# Nanobody replacements at the surface of an MmyB-like domain

The target was an MmyB-like transcription regulator ligand binding domain-containing protein from Microbacterium sp. 1.5R, and the sequence used may represent just one domain of it.

Target sequence: MHAAIPALPEHDPAVVLTSRLDVVHANRRWSALHEPLIEDRNIARMVFLDPLASRFFVHRRHEQSDVVAALNDAASDAARRAEMQSLVEDLDAGNPDFRRLYAGPGLRPLRRDRYIVRHPQIGPLRFVRRTRQVGPYLLRVCTPTSETDRSLALLDLL

Starting binder, a 120-residue nanobody: QVQLQESGGGLVQPGGSLRLSCAASGSGVSIKNIGWYRQDPGKGRELVALIKSGGETGYAGSVKGRFTISRDNAKNTVYLEMSSLKPEDTAVYYCNAAGRDARGIYVNFWGQGTQVTVSS

Co-folded model of the target and the binder:
Amino acid sequence: MHAAIPALPEHDPAVVLTSRLDVVHANRRWSALHEPLIEDRNIARMVFLDPLASRFFVHRRHEQSDVVAALNDAASDAARRAEMQSLVEDLDAGNPDFRRLYAGPGLRPLRRDRYIVRHPQIGPLRFVRRTRQVGPYLLRVCTPTSETDRSLALLDLL
Amino acid sequence: QVQLQESGGGLVQPGGSLRLSCAASGSGVSIKNIGWYRQDPGKGRELVALIKSGGETGYAGSVKGRFTISRDNAKNTVYLEMSSLKPEDTAVYYCNAAGRDARGIYVNFWGQGTQVTVSS
């Protein structure tokens, strides 16, 4: 990789991703927020394969649809499709919802700026999530809603 | 599996003190932290104090300087020393232990709760 990895904000949970949703770098609050999950190196694996995913993601189906759209965008040419092959195979083998979503009619991305999780120790946390492209990377920042802001400091305890 | 039993709650006047205890038993989990939570009527549970397996502690801002969490490893017991109690500390207090099982999967366990009431 030749491009510099983008800097992360200090306050809001944030992560740098590759186009196939591998976690390149995350700040402390993003890592603490997702620490209960074991599939913590890749967002697609997190959403489709993690044993806690159904209890952790409040809108798991929306998260799954966003992932499929992102993976289809990332697979735009033959070289990128080859790089993704093992990930797609793991997701396909591990979750029948992935197979249906990925093989079904083309999805029209619905941009979702709401990210809502149920943290097992803190409870519900609600964010406005923004993702932007920075060179070859995606920078994703989760800005807490007003009711979540008080709870965000609790991540520093974990 | 881990079982948690809270004790030490009760009625106390403002400015008073209480010591809560959380006795843990069971096996099969690598405990990462034990915490005290409280729940006001009609609200969700709020993390109050936490002790990590390495001994590090942390507190919610509303109780910092008044509450102290500690652990007695020989008794498998975590304590919450509460001083300078205020009416707004009135709640059911719950102990929570969080960790990972032998396969690395996140698990947590709750006790049944102990009532703390601060009123004149």

The site combined target loops around E35, P36, L52, P120 and Q121 with the C-terminal leucines L154, L157 and L158. The nanobody met it with framework residues and all three complementarity-determining regions (CDRs). Numbering runs sequentially along each chain and follows no antibody scheme.

All structures and binding outcomes here were computed, not measured. Each mutant was built from the best design so far, called the reference, and compared with it.

## 1. N33->F/L50->V/Y106->G

In the starting binder, N33 in CDR1 hydrogen-bonded to target Q121, and L50 in CDR2 lay against target L157 and L158. Y106 in CDR3 contacted target P36, L52, P120 and Q121, with a hydrogen bond to the last.

Following these replacements, the binder was predicted to bind far less tightly, and the starting design remained the reference. No reliable pose emerged. Losing the broad tyrosine ring was a plausible cause, though the other replacements may have contributed.

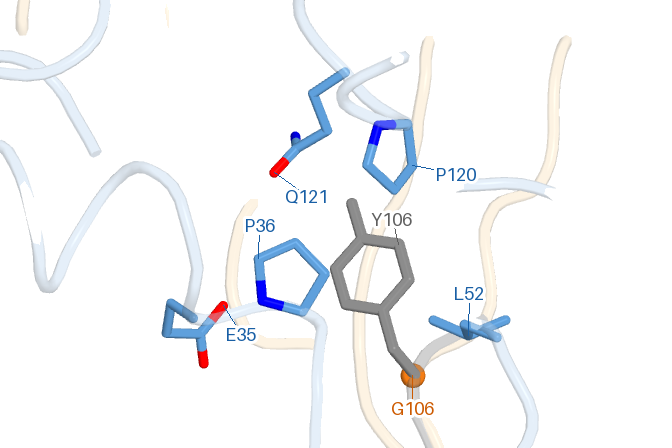
Y106->G laid onto the reference pose, with the old side chain gray, the new residue orange, and target E35, P36, L52, P120 and Q121 blue. Throughout, dashed lines are the polar contacts of just the one model drawn; only those that persist from model to model count as bonds in the text.

## 2. L50->W/G58->F/R100->K

Binder L50 rested on target L157 and L158, while G58, also in CDR2, grazed L157. In CDR3, R100 held target E35 through a salt bridge and a hydrogen bond to its backbone.

The short version: much worse predicted binding, so the mutant was dropped. It could not be placed with confidence. Two large aromatic rings may have crowded the target leucines, and lysine offers fewer hydrogen-bonding geometries than arginine.

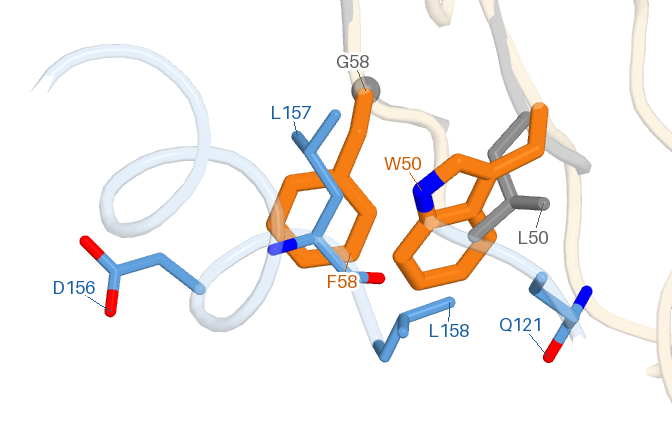
L50->W/G58->F laid onto the reference pose, with target Q121, D156, L157 and L158.

## 3. G58->A

Binder G58, having no side chain, made only glancing contact with target L157.

Against the reference, this replacement was predicted to give a better binder, and the mutant became the new reference. A58 packed against target L157, suggesting that its methyl group filled a small hydrophobic gap. Elsewhere, binder K52 no longer sat near the like-charged target R28, L50 lost contact with target L157, and N108 lost its hydrogen bond to the target P120 backbone.

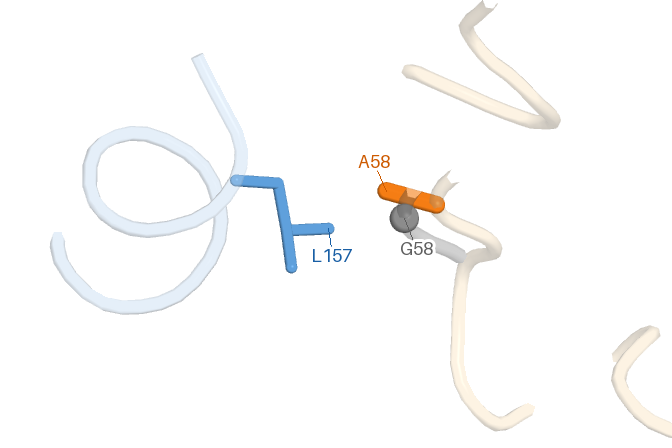
G58->A beside target L157.

## 4. A98->S

Binder A98, near the start of CDR3, sat against target Q121.

The computed binding verdict: greatly worsened, and the replacement was not kept. No dependable pose was found. A hydroxyl is costly to bury without a hydrogen-bond partner, and these particular surroundings may not have offered one.

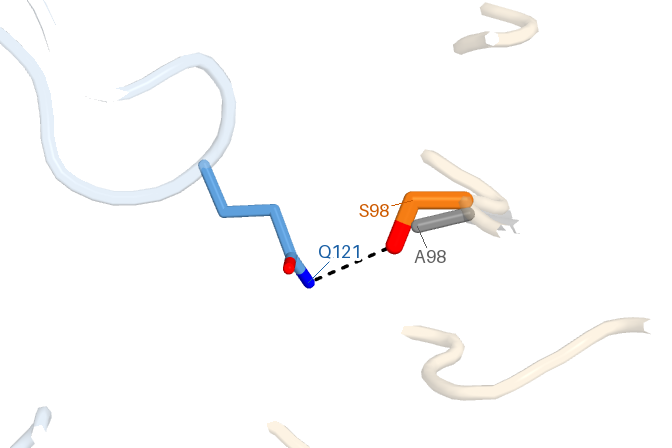
A98->S beside target Q121.

## 5. Y59->H/N96->K/Y106->K

Binder Y59 in CDR2 brushed target L157. In CDR3, N96 and Y106 both hydrogen-bonded to target Q121, and the tyrosine also covered target P36, L52 and P120.

Grafting these replacements onto the reference sharply loosened its predicted grip, and they were discarded. The binding arrangement was uncertain. Exchanging two partners of target Q121 for flexible, charged lysines probably disrupted both hydrogen bonding and packing.

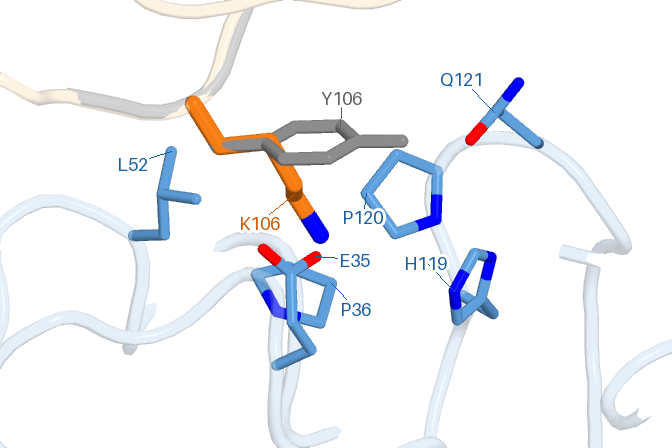
Y106->K laid onto the reference pose, with target E35, P36, L52, H119, P120 and Q121.

## 6. A58->G/R100->M/Y106->N

Binder A58 touched target L157, R100 paired with target E35, and Y106 spanned the target loops bearing P36, L52 and P120.

Following these replacements, the binder was expected to bind far less tightly, so the reference stood. The mutant had no convincing pose. It gave up a methyl group, a positive charge and an aromatic ring together, and any of these losses could have mattered.

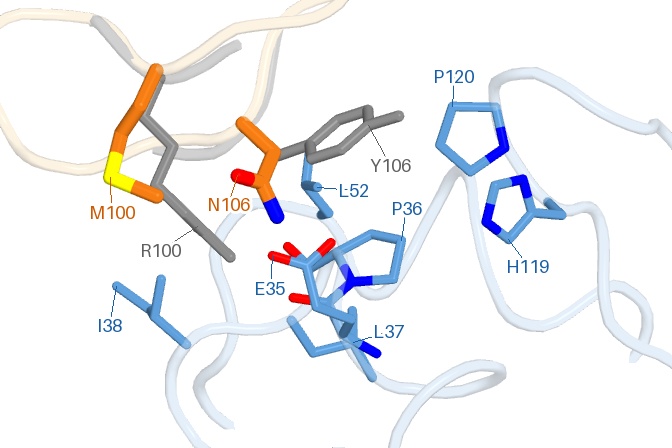
R100->M/Y106->N laid onto the reference pose, with target E35, P36, L37, I38, L52, H119 and P120.

## 7. L50->I/A58->S/R100->M

Binder L50 and A58 lay against target L158 and L157, respectively, while R100 bonded to both the side chain and backbone of target E35.

In short, predicted binding was worse, and nothing was carried forward. I50 and S58 kept their leucine contacts, but M100 only skimmed target E35, and binder K52 lost a hydrogen bond to the target L157 backbone. New framework contacts, E46 with target L154 and L47 with target L158, apparently could not offset the missing polar interactions.

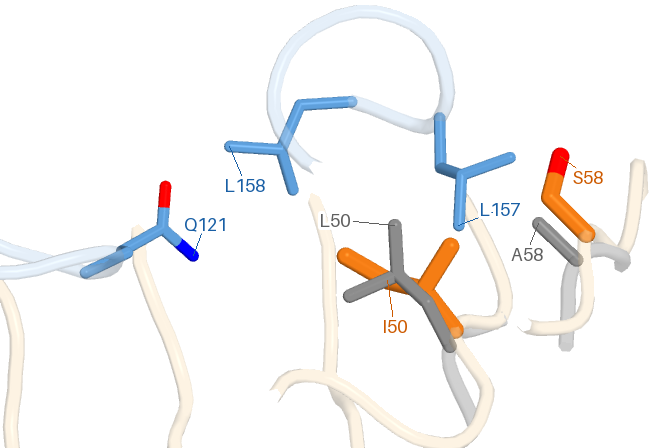
L50->I/A58->S with target Q121, L157 and L158.

## 8. Y59->D/N96->R/G104->D

Binder N96 hydrogen-bonded to target Q121. Y59 lightly touched target L157, and G104 in CDR3 just reached target I38.

Against the reference, the mutant was predicted to be a far poorer binder and was set aside. Its pose was unresolved. Arginine may have been too long for the space beside target Q121, and D104 would have brought negative charge toward the acidic target E35 and E39.

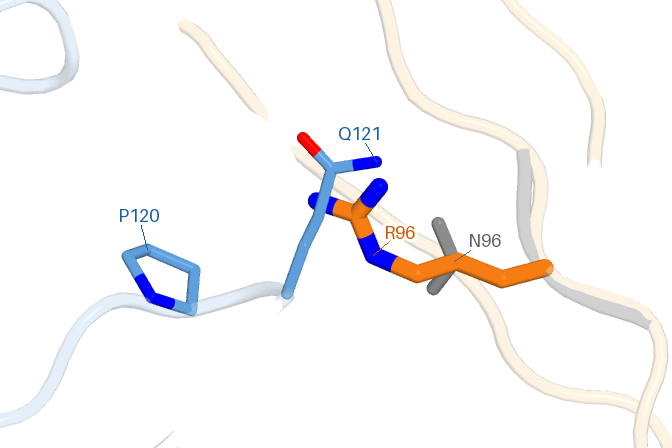
N96->R laid onto the reference pose, with target P120 and Q121.

## 9. L50->F/Y59->V/Y106->Q

Binder L50 contacted target L158, and Y59 grazed target L157. Y106 lay across target P36, L52, P120 and Q121.

The modelled binding verdict: worsened, leaving the reference in place. F50 reached both target L157 and L158, but V59 made no lasting contact and Q106 retained only target P36. Hydrogen bonds from binder positions 96 and 106 to target Q121 disappeared, while that from framework Y37 moved to the Q121 backbone. The thinner hold on this loop likely outweighed the added leucine contact.

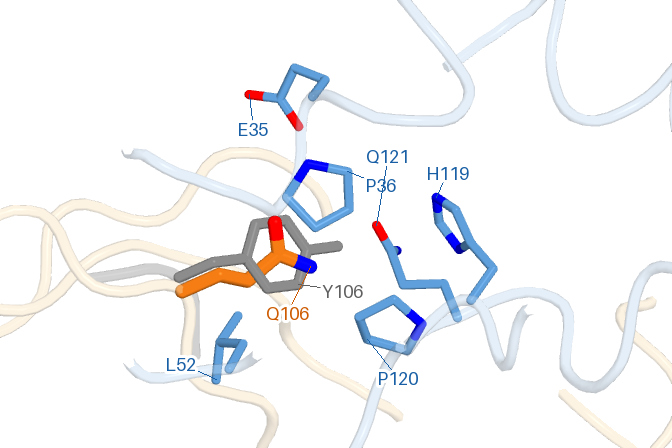
Y106->Q with target E35, P36, L52, H119, P120 and Q121.

## 10. Y106->L

Binder Y106 combined packing against target P36, L52, P120 and Q121 with a hydrogen bond to Q121.

Grafting leucine into this position greatly weakened the predicted grip, so tyrosine stayed. No trustworthy pose remained. Because the replacement came alone, it suggested that hydrophobicity was insufficient here: leucine lacks tyrosine's reach, its hydroxyl, and the flat face that stacks well against prolines.

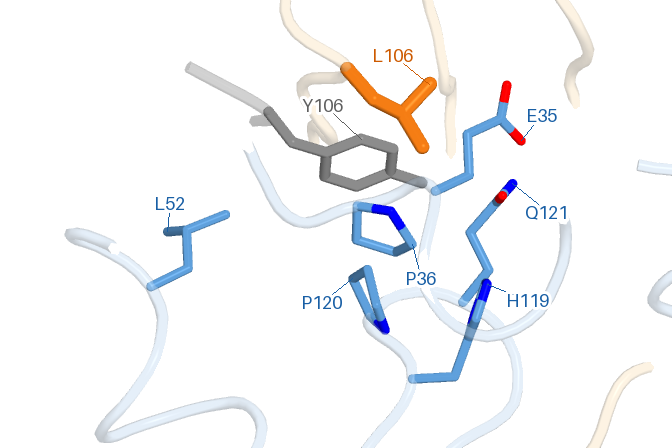
Y106->L with target E35, P36, L52, H119, P120 and Q121.

## 11. R100->I/G104->L/I105->F

Within the binder's CDR3, R100 formed a salt bridge with target E35, G104 brushed target I38, and I105 rested on target P51.

Following these replacements, the binder was predicted to hold the target far less tightly, and the mutant was dropped. Its placement was unreliable. Bulky hydrophobic groups probably suited this acidic stretch poorly, especially with the arginine gone.

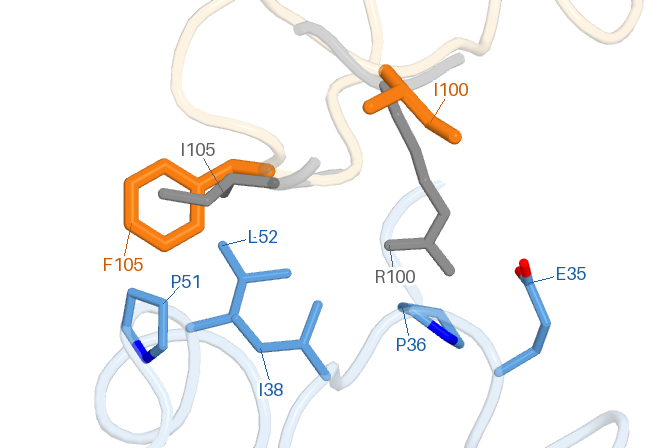
R100->I/I105->F laid onto the reference pose, with target E35, P36, I38, P51 and L52.

## 12. R100->L

Binder R100 engaged both the carboxylate and the backbone of target E35.

The short version: much worse expected binding, so arginine was retained. L100 found no stable target contact. Binder Y106 also stopped packing against target Q121, and K52 lost its hydrogen bond to the target L157 backbone. Arginine's charge and hydrogen bonding therefore seemed to steady the interface beyond its own position.

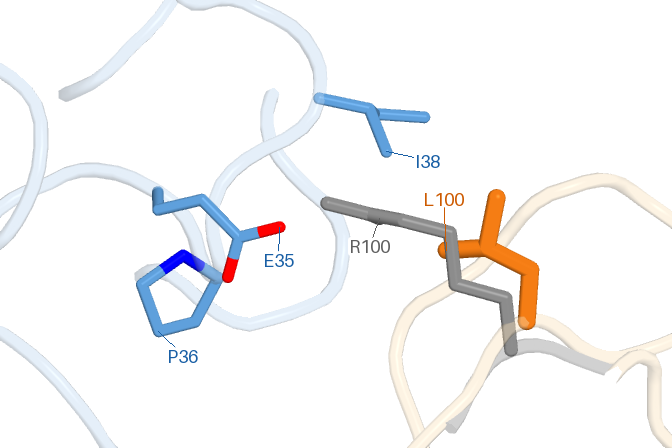
R100->L with target E35, P36 and I38.

## 13. G28->N

Binder G28 lay in CDR1 and had no persistent contact with the target.

Against the reference, predicted binding was essentially unchanged, and the reference was kept. N28 made no steady contact either, consistent with a position outside the interface that could accommodate a small polar side chain.

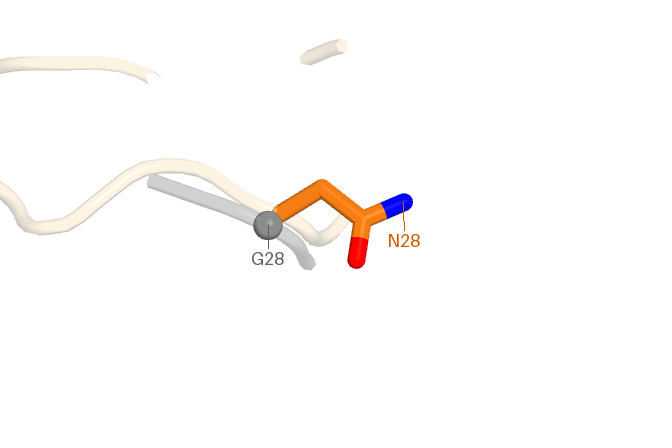
G28->N, with no target residue close enough to be drawn.

## 14. I34->T/A58->S/N108->Q

Binder I34 in CDR1 had no regular target partner. A58 packed against target L157, and N108 in CDR3 lightly touched target P120.

The predicted binding verdict: worsened, and the mutant was discarded. T34 stayed out of contact, S58 still met target L157, and Q108 gained packing and a backbone hydrogen bond with target P120. These contacts did not explain the decline. Threonine may have disturbed the nanobody's own packing, or serine may have suited the target leucine less well than alanine.

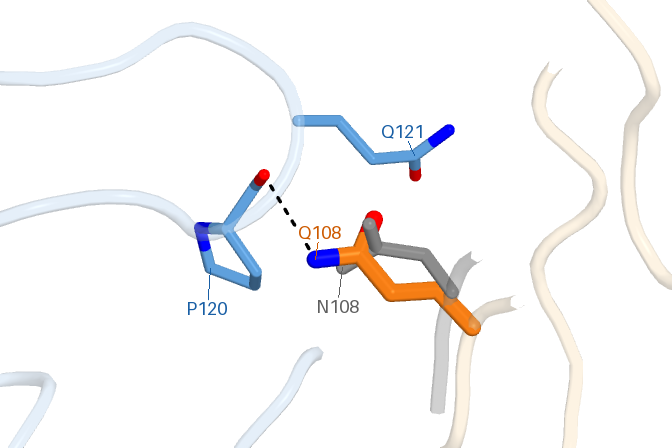
N108->Q with target P120 and Q121.

## 15. Y106->K

Binder Y106 covered the nonpolar target residues P36, L52 and P120 while hydrogen-bonding to target Q121.

Grafting lysine onto the reference here severely loosened its modelled grip, and it was not adopted. No clear pose emerged. A narrow, charged chain was probably a poor substitute for the ring, and this replacement alone could have accounted for the outcome of mutant 5.

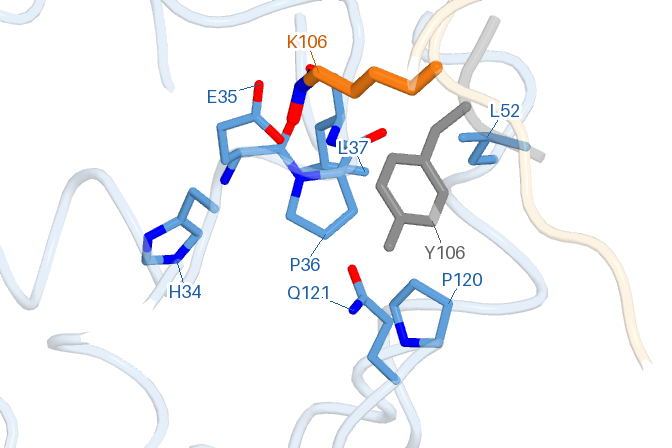
Y106->K with target H34, E35, P36, L37, L52, P120 and Q121.

## 16. S30->N/I31->F/G104->R

Binder S30 and I31 in CDR1 made no sustained target contact, and G104 only grazed target I38.

Following these replacements, the binder was predicted to bind more tightly, and all three entered the reference. R104 formed a salt bridge with target E39, while N30 and F31 remained unengaged. Packing was lost between binder L47 and target L154, and between Y106 and target Q121. The new charge pair was the most visible explanation, but its effect was not separated from that of the CDR1 replacements.

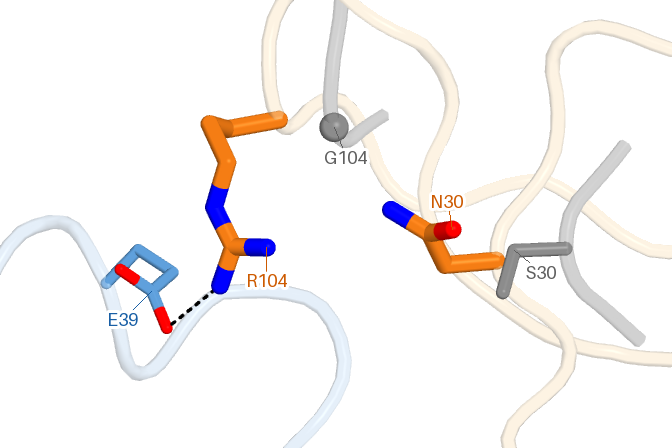
S30->N/G104->R with target E39.

## 17. G28->N/N33->K/A98->S

Binder G28 had no steady partner. N33 hydrogen-bonded to target Q121, and A98 packed against the same residue.

Against the reference, the mutant was predicted to be a better binder, and it took over as the reference. K33 formed a salt bridge with target E35, S98 only brushed target Q121, and N28 stayed out of contact. Binder R100 gained a salt bridge with target E39, while N96 and N108 gained packing against target Q121 and P120, respectively. Hydrogen bonds from binder Y37 to target Q121 and from K52 to the target L157 backbone were lost, as was a salt bridge between binder E46 and target R150.

Tried singly in an earlier reference, G28->N had been neutral and A98->S very damaging. The lysine, or the replacements inherited from mutant 16, may have shifted the interface enough to accommodate serine.

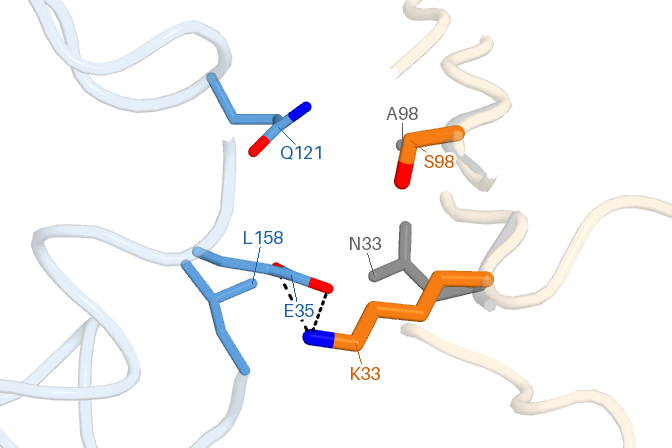
N33->K/A98->S with target E35, Q121 and L158.

## 18. Y59->H/S98->P/Y106->F

Binder Y59 and S98 made light contact with target L157 and Q121, respectively. Y106 lay against target E35, P36, L52 and P120 and hydrogen-bonded to target Q121.

The computed binding verdict: greatly worsened, so the reference stood. H59 grazed target L154, and P98 packed against target Q121. F106 touched target P36, P120 and Q121 but lost E35, L52 and the hydrogen bond, and binder N96 also let go of target Q121. The missing hydroxyl may have mattered, although proline could equally have distorted the base of CDR3.

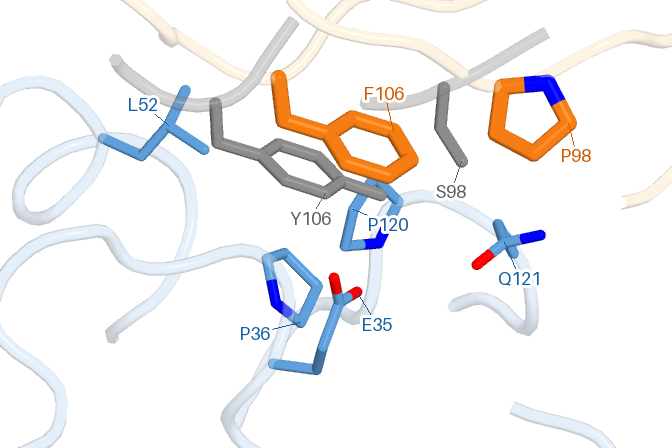
S98->P/Y106->F with target E35, P36, L52, P120 and Q121.

## The resulting design and what the target wanted

Mutant 17 was the best design overall, carrying G28->N/S30->N/I31->F/N33->K/G58->A/A98->S/G104->R. It was predicted to bind far better than the starting nanobody, and its interface was modelled with confidence.

Final sequence: QVQLQESGGGLVQPGGSLRLSCAASGSNVNFKKIGWYRQDPGKGRELVALIKSGGETAYAGSVKGRFTISRDNAKNTVYLEMSSLKPEDTAVYYCNASGRDARRIYVNFWGQGTQVTVSS

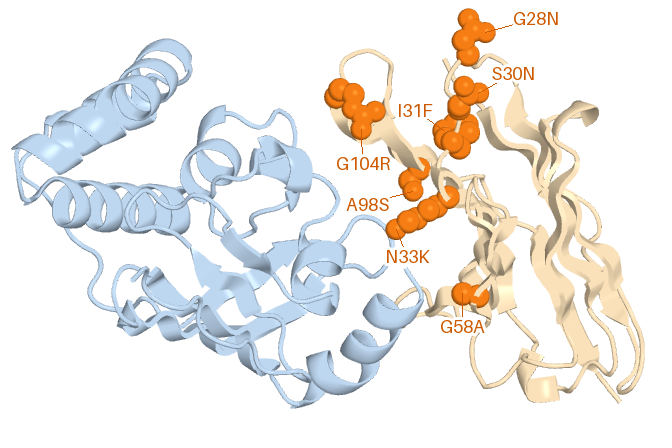
The whole final complex, with the target pale blue, the binder pale orange, and side chains that differ from the start as orange spheres.

The predictions favored tyrosine at binder position 106, with its ring against target P36, L52 and P120 and a hydrogen bond to target Q121. Around that glutamine, the best design placed the neutral amides N96 and N108 and the framework aromatics Y37 and W110.

Toward the acidic target E35 and E39, the predictions favored long, positive side chains: binder K33, R100 and R104. Only position 100 was tested alone. At target L157 and L158, they favored modest hydrophobic groups, with a small alanine at binder position 58 alongside L47 and L50, while binder K52 hydrogen-bonded to the target L158 backbone.

The clearest things to avoid were replacing Y106 and removing the charge of R100. Mutants with long basic residues at binder position 96, or aromatics at 50 or 58, were also disfavored, though these always came with other replacements. Serine at 98 depended on its surroundings, so the predictions supported it only in the company it had in the final design.